Designing a nanobody against a putative pre-16S rRNA nuclease

This site on a putative pre-16S rRNA nuclease from Gammaproteobacteria posed a problem of mixed chemistry. Nonpolar side chains on strands and loops lay beside an acidic helix end carrying a tryptophan, so a binder had to cover greasy surface while leaving nearby polar groups with water or hydrogen-bond partners. All structures and effects on binding described here came from computational prediction, not from experiment.

Target sequence: MKKTSVVIAFDFGLKRIGCAIGQNLTNTANPLGTISNSRSGIDWNRIEQWIEEWQPDKLIIGKTKKADGSKSDLDEAINIFANKLRKKNIPVDYVDEARSSIEAREILKIKRRIGSNKKIKKEMIDAISASIIAERWLKYNN

Starting nanobody: QVQLQESGGGLVQAGGSLRLSCAASGNTLSRGLNGWYRQAPGKEREFVAAILGKSMITYADSVKGRFTISRDNAKNTVYLQMNSLKPEDTAVYYCASRNDKYWGQGTQVTVSS

Predicted starting complex, target first:
Amino acid sequence: MKKTSVVIAFDFGLKRIGCAIGQNLTNTANPLGTISNSRSGIDWNRIEQWIEEWQPDKLIIGKTKKADGSKSDLDEAINIFANKLRKKNIPVDYVDEARSSIEAREILKIKRRIGSNKKIKKEMIDAISASIIAERWLKYNN
Amino acid sequence: QVQLQESGGGLVQAGGSLRLSCAASGNTLSRGLNGWYRQAPGKEREFVAAILGKSMITYADSVKGRFTISRDNAKNTVYLQMNSLKPEDTAVYYCASRNDKYWGQGTQVTVSS
């Protein structure tokens, strides 16, 4: 039997951070929610509550390689975020989160057609994206 | 120290039901991954069902629809309701806590044809 892994994955953005939980028993992940970044910074209390509840063995951050190789404010912010996560004594890995416009559009169509009377919020998309990040990690590391 | 004790195993005919219990001491079963595993003779231990944190539940494909995991936080006990049992469900069933850090000694389930 392979060693059990529980992971929390992050789709990091400057304005919002999508979060998901995954495990290697069935190699599946579920959205947890989204943190909206305020002027006072990231809601670390929420992240710590999730870490305490699920006791992850690894933290995963989605990272997109840029075709032109340019650095961005996003790259610096990801490094700062990752370093703060490492202070919790849980290993941090990165996953390439290349997104396709087709995949994003299909998720949005499904949400609208299956009976949500409510507007699909950006927070739902971010948390679903984090679950995709978690499942990519699970596929290649289990 | 954390101790886990399974109970509720036994002999049952195919199509029958059993309810397993896992009582914990020295650790709460409301955090992390808490679950059931099984091991048939000559085979590796395999995953059956788990509760993750407060409410996320996952099952192995082979037991979906037949087995139900639940937890009573006040009793610090996790349950596995096993319905529609098949001979291939025969195994020693183990509970585990804290992402499989702690294990019980197991309880035998035998399903006869």

Numbering is sequential along each chain and follows no antibody scheme. In the starting model, CDR1 and CDR2 met the target's helix at Glu52, Glu53 and Trp54 and reached its strands, while CDR3 bonded to Thr4, Gln55 and Asp57. The nanobody's framework covered target residues Met1, Leu25 and Thr26. Each step was made on the best design so far and compared with it.

1. G53N+N99H changed the binder's Gly53 in CDR2, which grazed target Glu53 and Trp54, and Asn99 in CDR3, which touched target Val6 and hydrogen-bonded to Asp57 and the Gln55 backbone. The pair was predicted to weaken binding greatly and was dropped. Asn53 lay against Trp54, but His99 lacked the Asp57 bond, and binder Lys54 lost its backbone bond to Glu53. Either loss could have mattered, and the two swaps could not be separated.

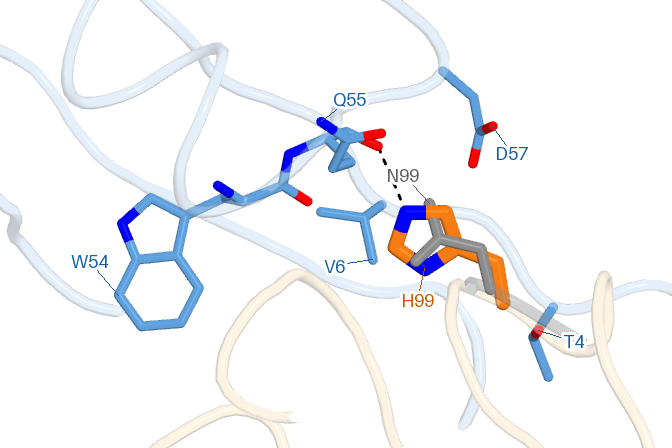
N99H beside target Thr4, Val6, Gln55 and Asp57, with the old side chain gray, the new one orange and target residues blue. Dashes in these pictures mark polar contacts in a single prediction; the text follows the consensus of the predictions, so the two can differ.

2. G32P replaced a CDR1 glycine whose backbone hydrogen-bonded to that of target Glu53. The result was a large predicted loss, and glycine stayed. No reliable pose emerged, so there were no contacts to read, but proline's ring may have been incompatible with such a close approach of the main chains.

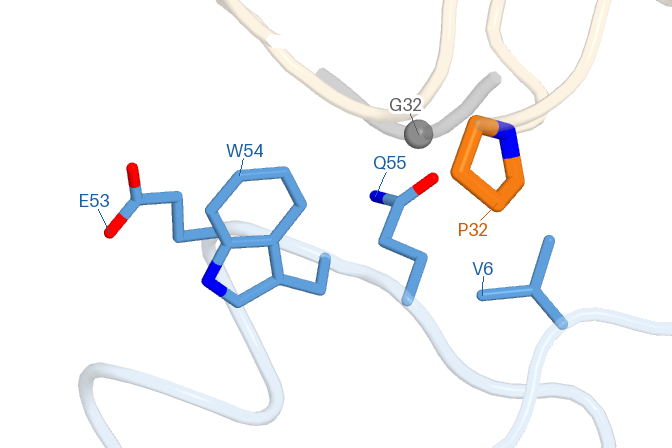
G32P with target Val6, Glu53, Trp54 and Gln55.

3. L52I altered a CDR2 leucine resting against target Gln23 and Trp54. It was predicted to improve binding and was carried forward. Ile52 kept the same partners, and binder Arg31 gained contact with target Glu53. Moving the branch closer to the backbone perhaps gave a better fit, though the contacts changed too little to say.

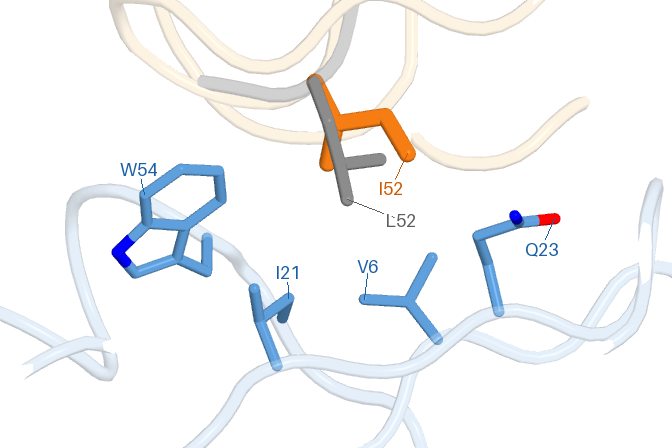
L52I among target Val6, Ile21, Gln23 and Trp54.

4. G32W put tryptophan in place of the CDR1 glycine bonded to the target's Glu53 backbone. This was predicted to be strongly deleterious and was discarded. The nanobody could not be placed with confidence, plausibly because an indole had no room where the two backbones met.

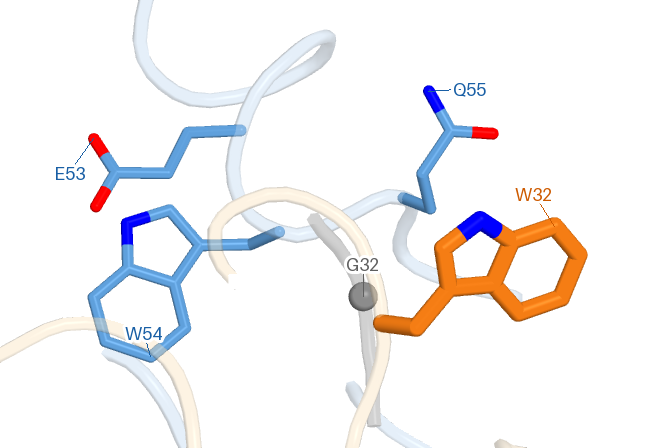
G32W near target Glu53, Trp54 and Gln55.

5. K54Y exchanged a CDR2 lysine that lay along target Glu53 and bonded to it through its own backbone. The swap was predicted to be neutral, so lysine remained. Tyr54 preserved both interactions, although binder Arg31 lost contact with Glu53. The positive charge apparently contributed little, despite the neighboring acid.

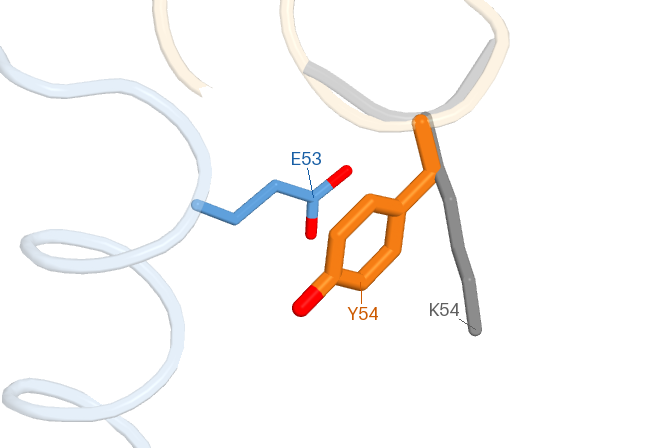
K54Y next to target Glu53.

6. G32L placed leucine at the CDR1 position that paired, backbone to backbone, with target Glu53. It was predicted to impair binding severely and was not kept. Leu32 made no stable target contact, and the hydrogen bond was gone. Binder Arg31 no longer rested on Glu52 and Glu53, and binder Leu33 shifted from target Val6 to Thr4. The side chain seemed to have displaced the loop, at a cost that new contacts elsewhere did not repay.

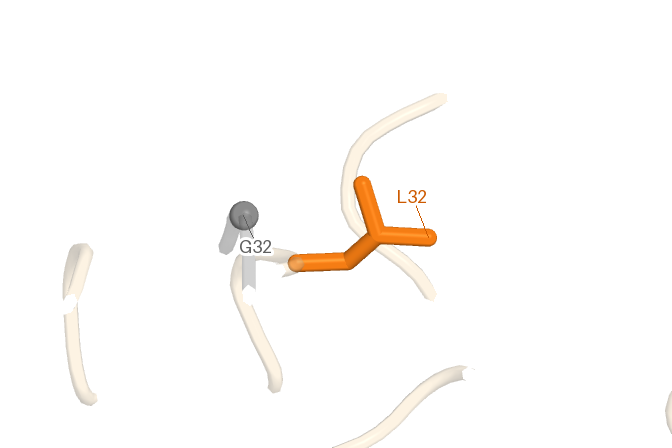
G32L, with the old binder laid onto the new pose and no target residue near enough to draw.

7. I52V shortened the CDR2 isoleucine that contacted target Gln23 and Trp54. A large predicted loss followed, and Ile52 was retained. Valine still reached Trp54 but not Gln23, and framework Tyr37 lost contact with target Leu25. Since leucine and isoleucine both spanned Gln23 and Trp54, reach probably mattered here.

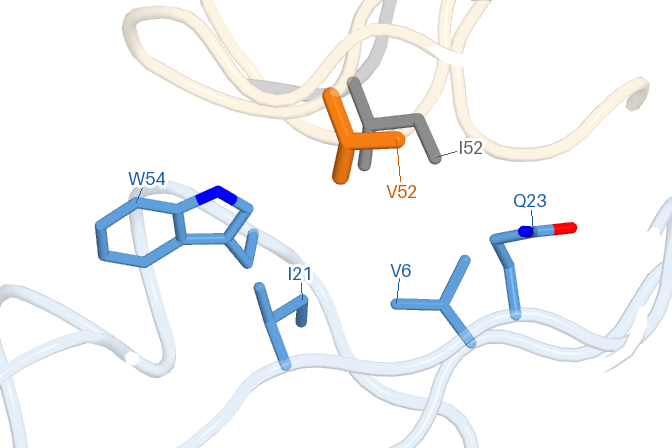
I52V among target Val6, Ile21, Gln23 and Trp54.

8. T58L replaced a CDR2 threonine that hydrogen-bonded to target Thr26. It was predicted to strengthen binding and joined the best design so far. Leu58 gave up that bond and settled against target Gln23 and Leu25. A surface hydrogen bond competes with water, so the added packing was probably worth more.

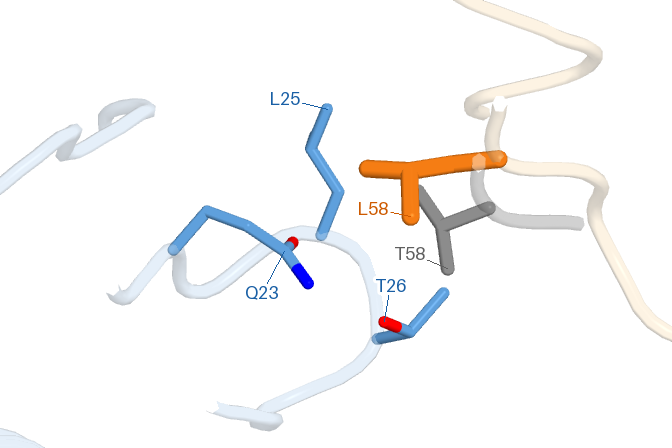
T58L with target Gln23, Leu25 and Thr26.

9. A50V+N99Q enlarged Ala50 in CDR2, which only brushed target Leu25, and Asn99 in CDR3, which bonded to target Asp57 and the Gln55 backbone. Together they gave a predicted gain, and both were adopted. Val50 packed against Leu25, while Gln99 kept the hydrogen bonds and added packing with Thr4, Val6 and Asp57. Nearby, binder Arg98 gained a bond to Gln55, while binder Tyr37 and Leu58 left Leu25 and Asp100 lost a bond to Thr4. Better filling of the interface was a reasonable explanation, but neither swap could be credited alone.

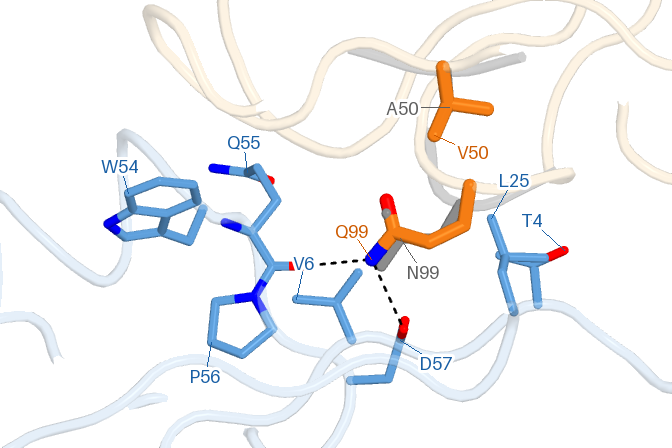
A50V+N99Q with target Thr4, Val6, Leu25, Gln55 and Asp57.

10. G32P+V50I changed the CDR1 glycine bonded to target Glu53 and the new CDR2 valine on target Leu25. The combination was predicted to weaken binding sharply and was rejected. It yielded no trustworthy pose. G32P alone had done the same, so proline was a sufficient explanation, and the effect of Ile50 remained unknown.

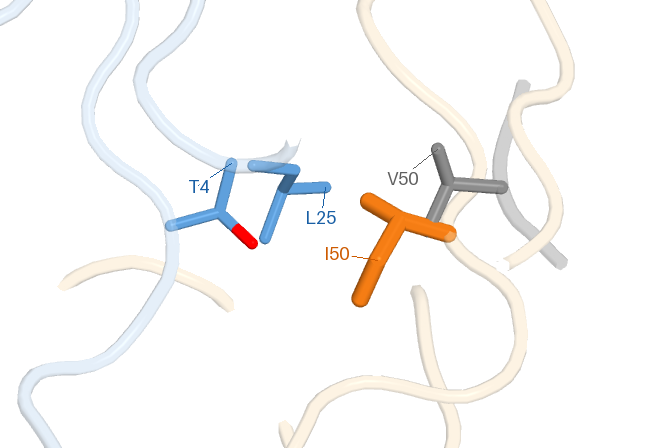
V50I beside target Thr4 and Leu25.

11. R31N replaced the CDR1 arginine that lay against target Glu52 and formed a salt bridge with it. Predicted binding was essentially unchanged, and arginine stayed. Asn31 hydrogen-bonded to both the side chain and the backbone of Glu52, suggesting that neutral polar contacts could stand in for the ion pair.

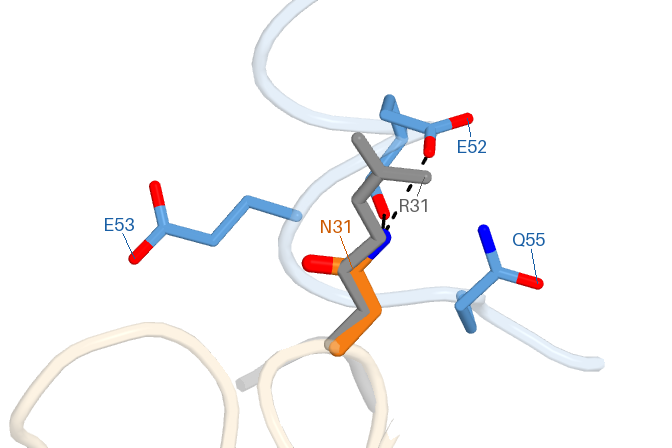
R31N with target Glu52, Glu53 and Gln55.

12. K54I substituted isoleucine for the CDR2 lysine alongside target Glu53. It was predicted to make little difference and was not adopted. Ile54 kept the packing and the backbone bond, while framework Trp103 lost contact with target Met1. With lysine, tyrosine and isoleucine faring alike, this position probably worked mainly through its backbone.

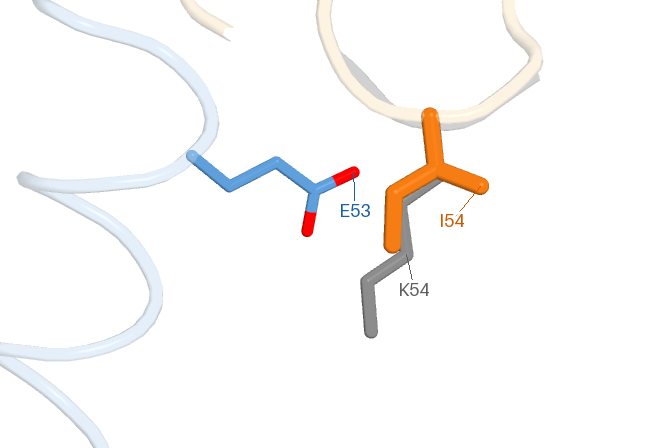
K54I next to target Glu53.

13. S30G removed the side chain of a CDR1 serine in marginal contact with target Glu53. The predicted effect was neutral, leaving serine in place. Gly30 had no persistent target contact, consistent with a position at the rim of the interface.

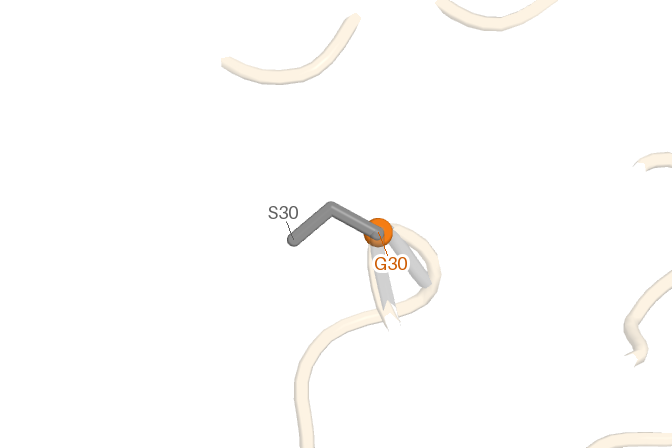
S30G, with no target residue close enough to be shown.

14. G32I+G53L added branched side chains to the CDR1 glycine bonded to target Glu53 and the CDR2 glycine skimming Glu53 and Trp54. This was predicted to be highly deleterious, and both glycines stayed. No dependable pose was found. Crowding against the helix was plausible, but earlier swaps at position 32 suggested that G32I could have accounted for the loss by itself.

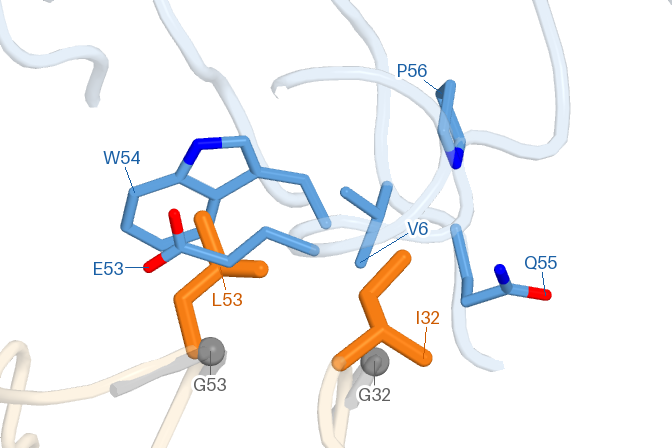
G32I+G53L laid onto the earlier design's pose, with target Val6, Glu53, Trp54 and Gln55.

15. G53R changed only the CDR2 glycine that lightly touched target Glu53 and Trp54. It was predicted to impair binding greatly and was set aside. The pose was again uncertain, but this time the loss belonged to position 53 alone. The loop probably needed glycine's small size or backbone freedom, which also fitted the pairs containing Asn53 and Leu53.

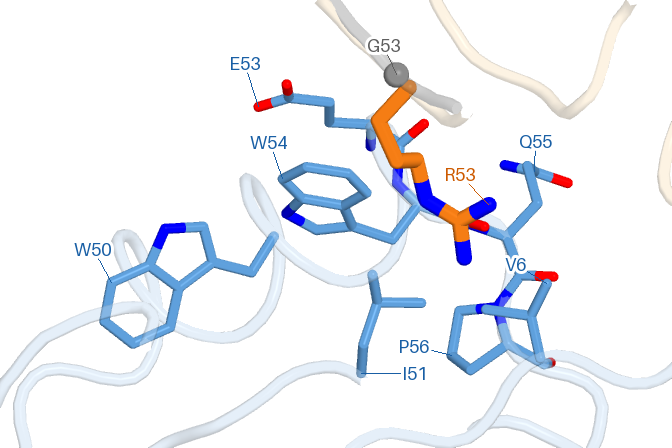
G53R laid onto the earlier design's pose, with target Trp50, Ile51, Glu53, Trp54 and Gln55.

16. L58T returned the CDR2 leucine, now resting on target Gln23, to the original threonine. The reversal was predicted to weaken binding, so leucine was kept. Thr58 only grazed Gln23 and Thr26 and did not recover its old hydrogen bond. Binder Arg98 lost its bond to Gln55, although Met56 gained contacts with target Ile21 and Asn30. This supported the inference that leucine's packing was useful.

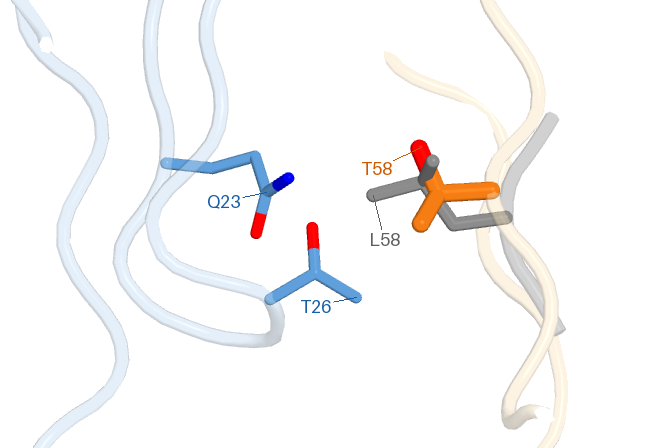
L58T beside target Gln23 and Thr26.

17. L58I+R98K altered the CDR2 leucine on target Gln23 and the CDR3 arginine that lay against and bonded to target Gln55. The pair was predicted to be neutral and was not taken forward. Ile58 held on to Gln23, Lys98 scarcely reached Gln55, and binder Asp100 gained a bond to target Thr4. Both swaps may have been tolerated, or their effects may have cancelled.

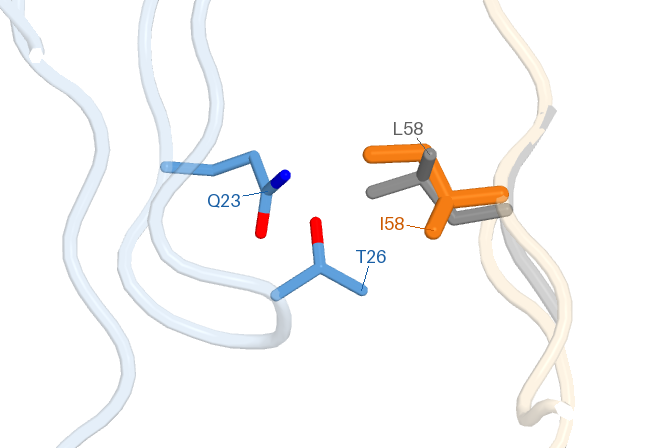
L58I beside target Gln23 and Thr26.

18. L58W introduced tryptophan in place of the CDR2 leucine touching target Gln23. The outcome was a predicted loss, and leucine remained. Trp58 kept Gln23 and added a hydrogen bond to target Thr28, and binder Leu33 and Ile52 gained contacts. However, binder Met56 came away from Trp54, and Arg98 lost its Gln55 bond. The bulky ring may have shifted the interface at the expense of more useful interactions.

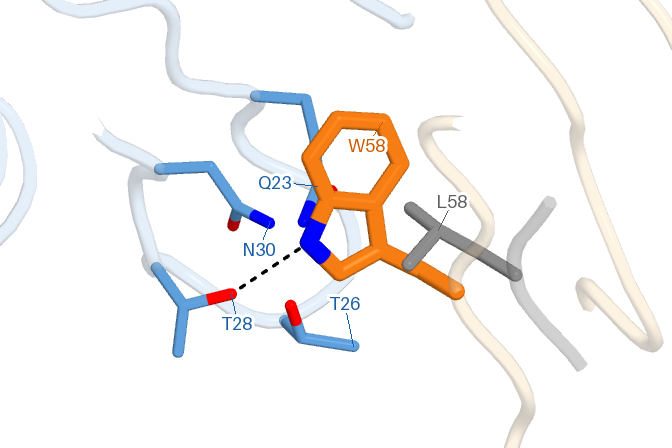
L58W with target Gln23, Thr26, Thr28 and Asn30.

The best design overall came from step 9 and carried A50V+L52I+T58L+N99Q. It was predicted to bind far better than the starting nanobody, and its interface was modelled with confidence.

Final nanobody: QVQLQESGGGLVQAGGSLRLSCAASGNTLSRGLNGWYRQAPGKEREFVAVIIGKSMILYADSVKGRFTISRDNAKNTVYLQMNSLKPEDTAVYYCASRQDKYWGQGTQVTVSS

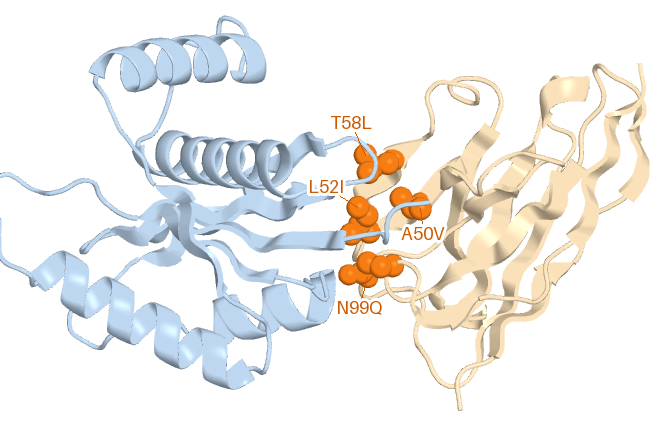
The whole final complex, with the target pale blue, the binder pale orange and side chains that differ from the start as orange spheres.

Against this target, the predictions favored a close approach to the helix end, with glycine at binder positions 32 and 53. Beside it they favored medium-sized aliphatic side chains: isoleucine at 52, spanning target Gln23 and Trp54, and leucine at 58, against Gln23. Val50 and Gln99 were favored as a pair, the first covering target Leu25 and the second adding packing while bonding to Asp57 and the Gln55 backbone. Binder Leu33, Met56, Asp100 and the framework contacts completed the modelled interface, but were never varied.

Binder positions 30 and 54 tolerated the swaps tried, and either arginine or asparagine at 31 could partner target Glu52, so the acidic helix did not appear to demand a positive charge at 31 or 54. The predictions argued against replacing either glycine, shortening position 52 to valine, or giving position 58 a small polar threonine or a bulky tryptophan.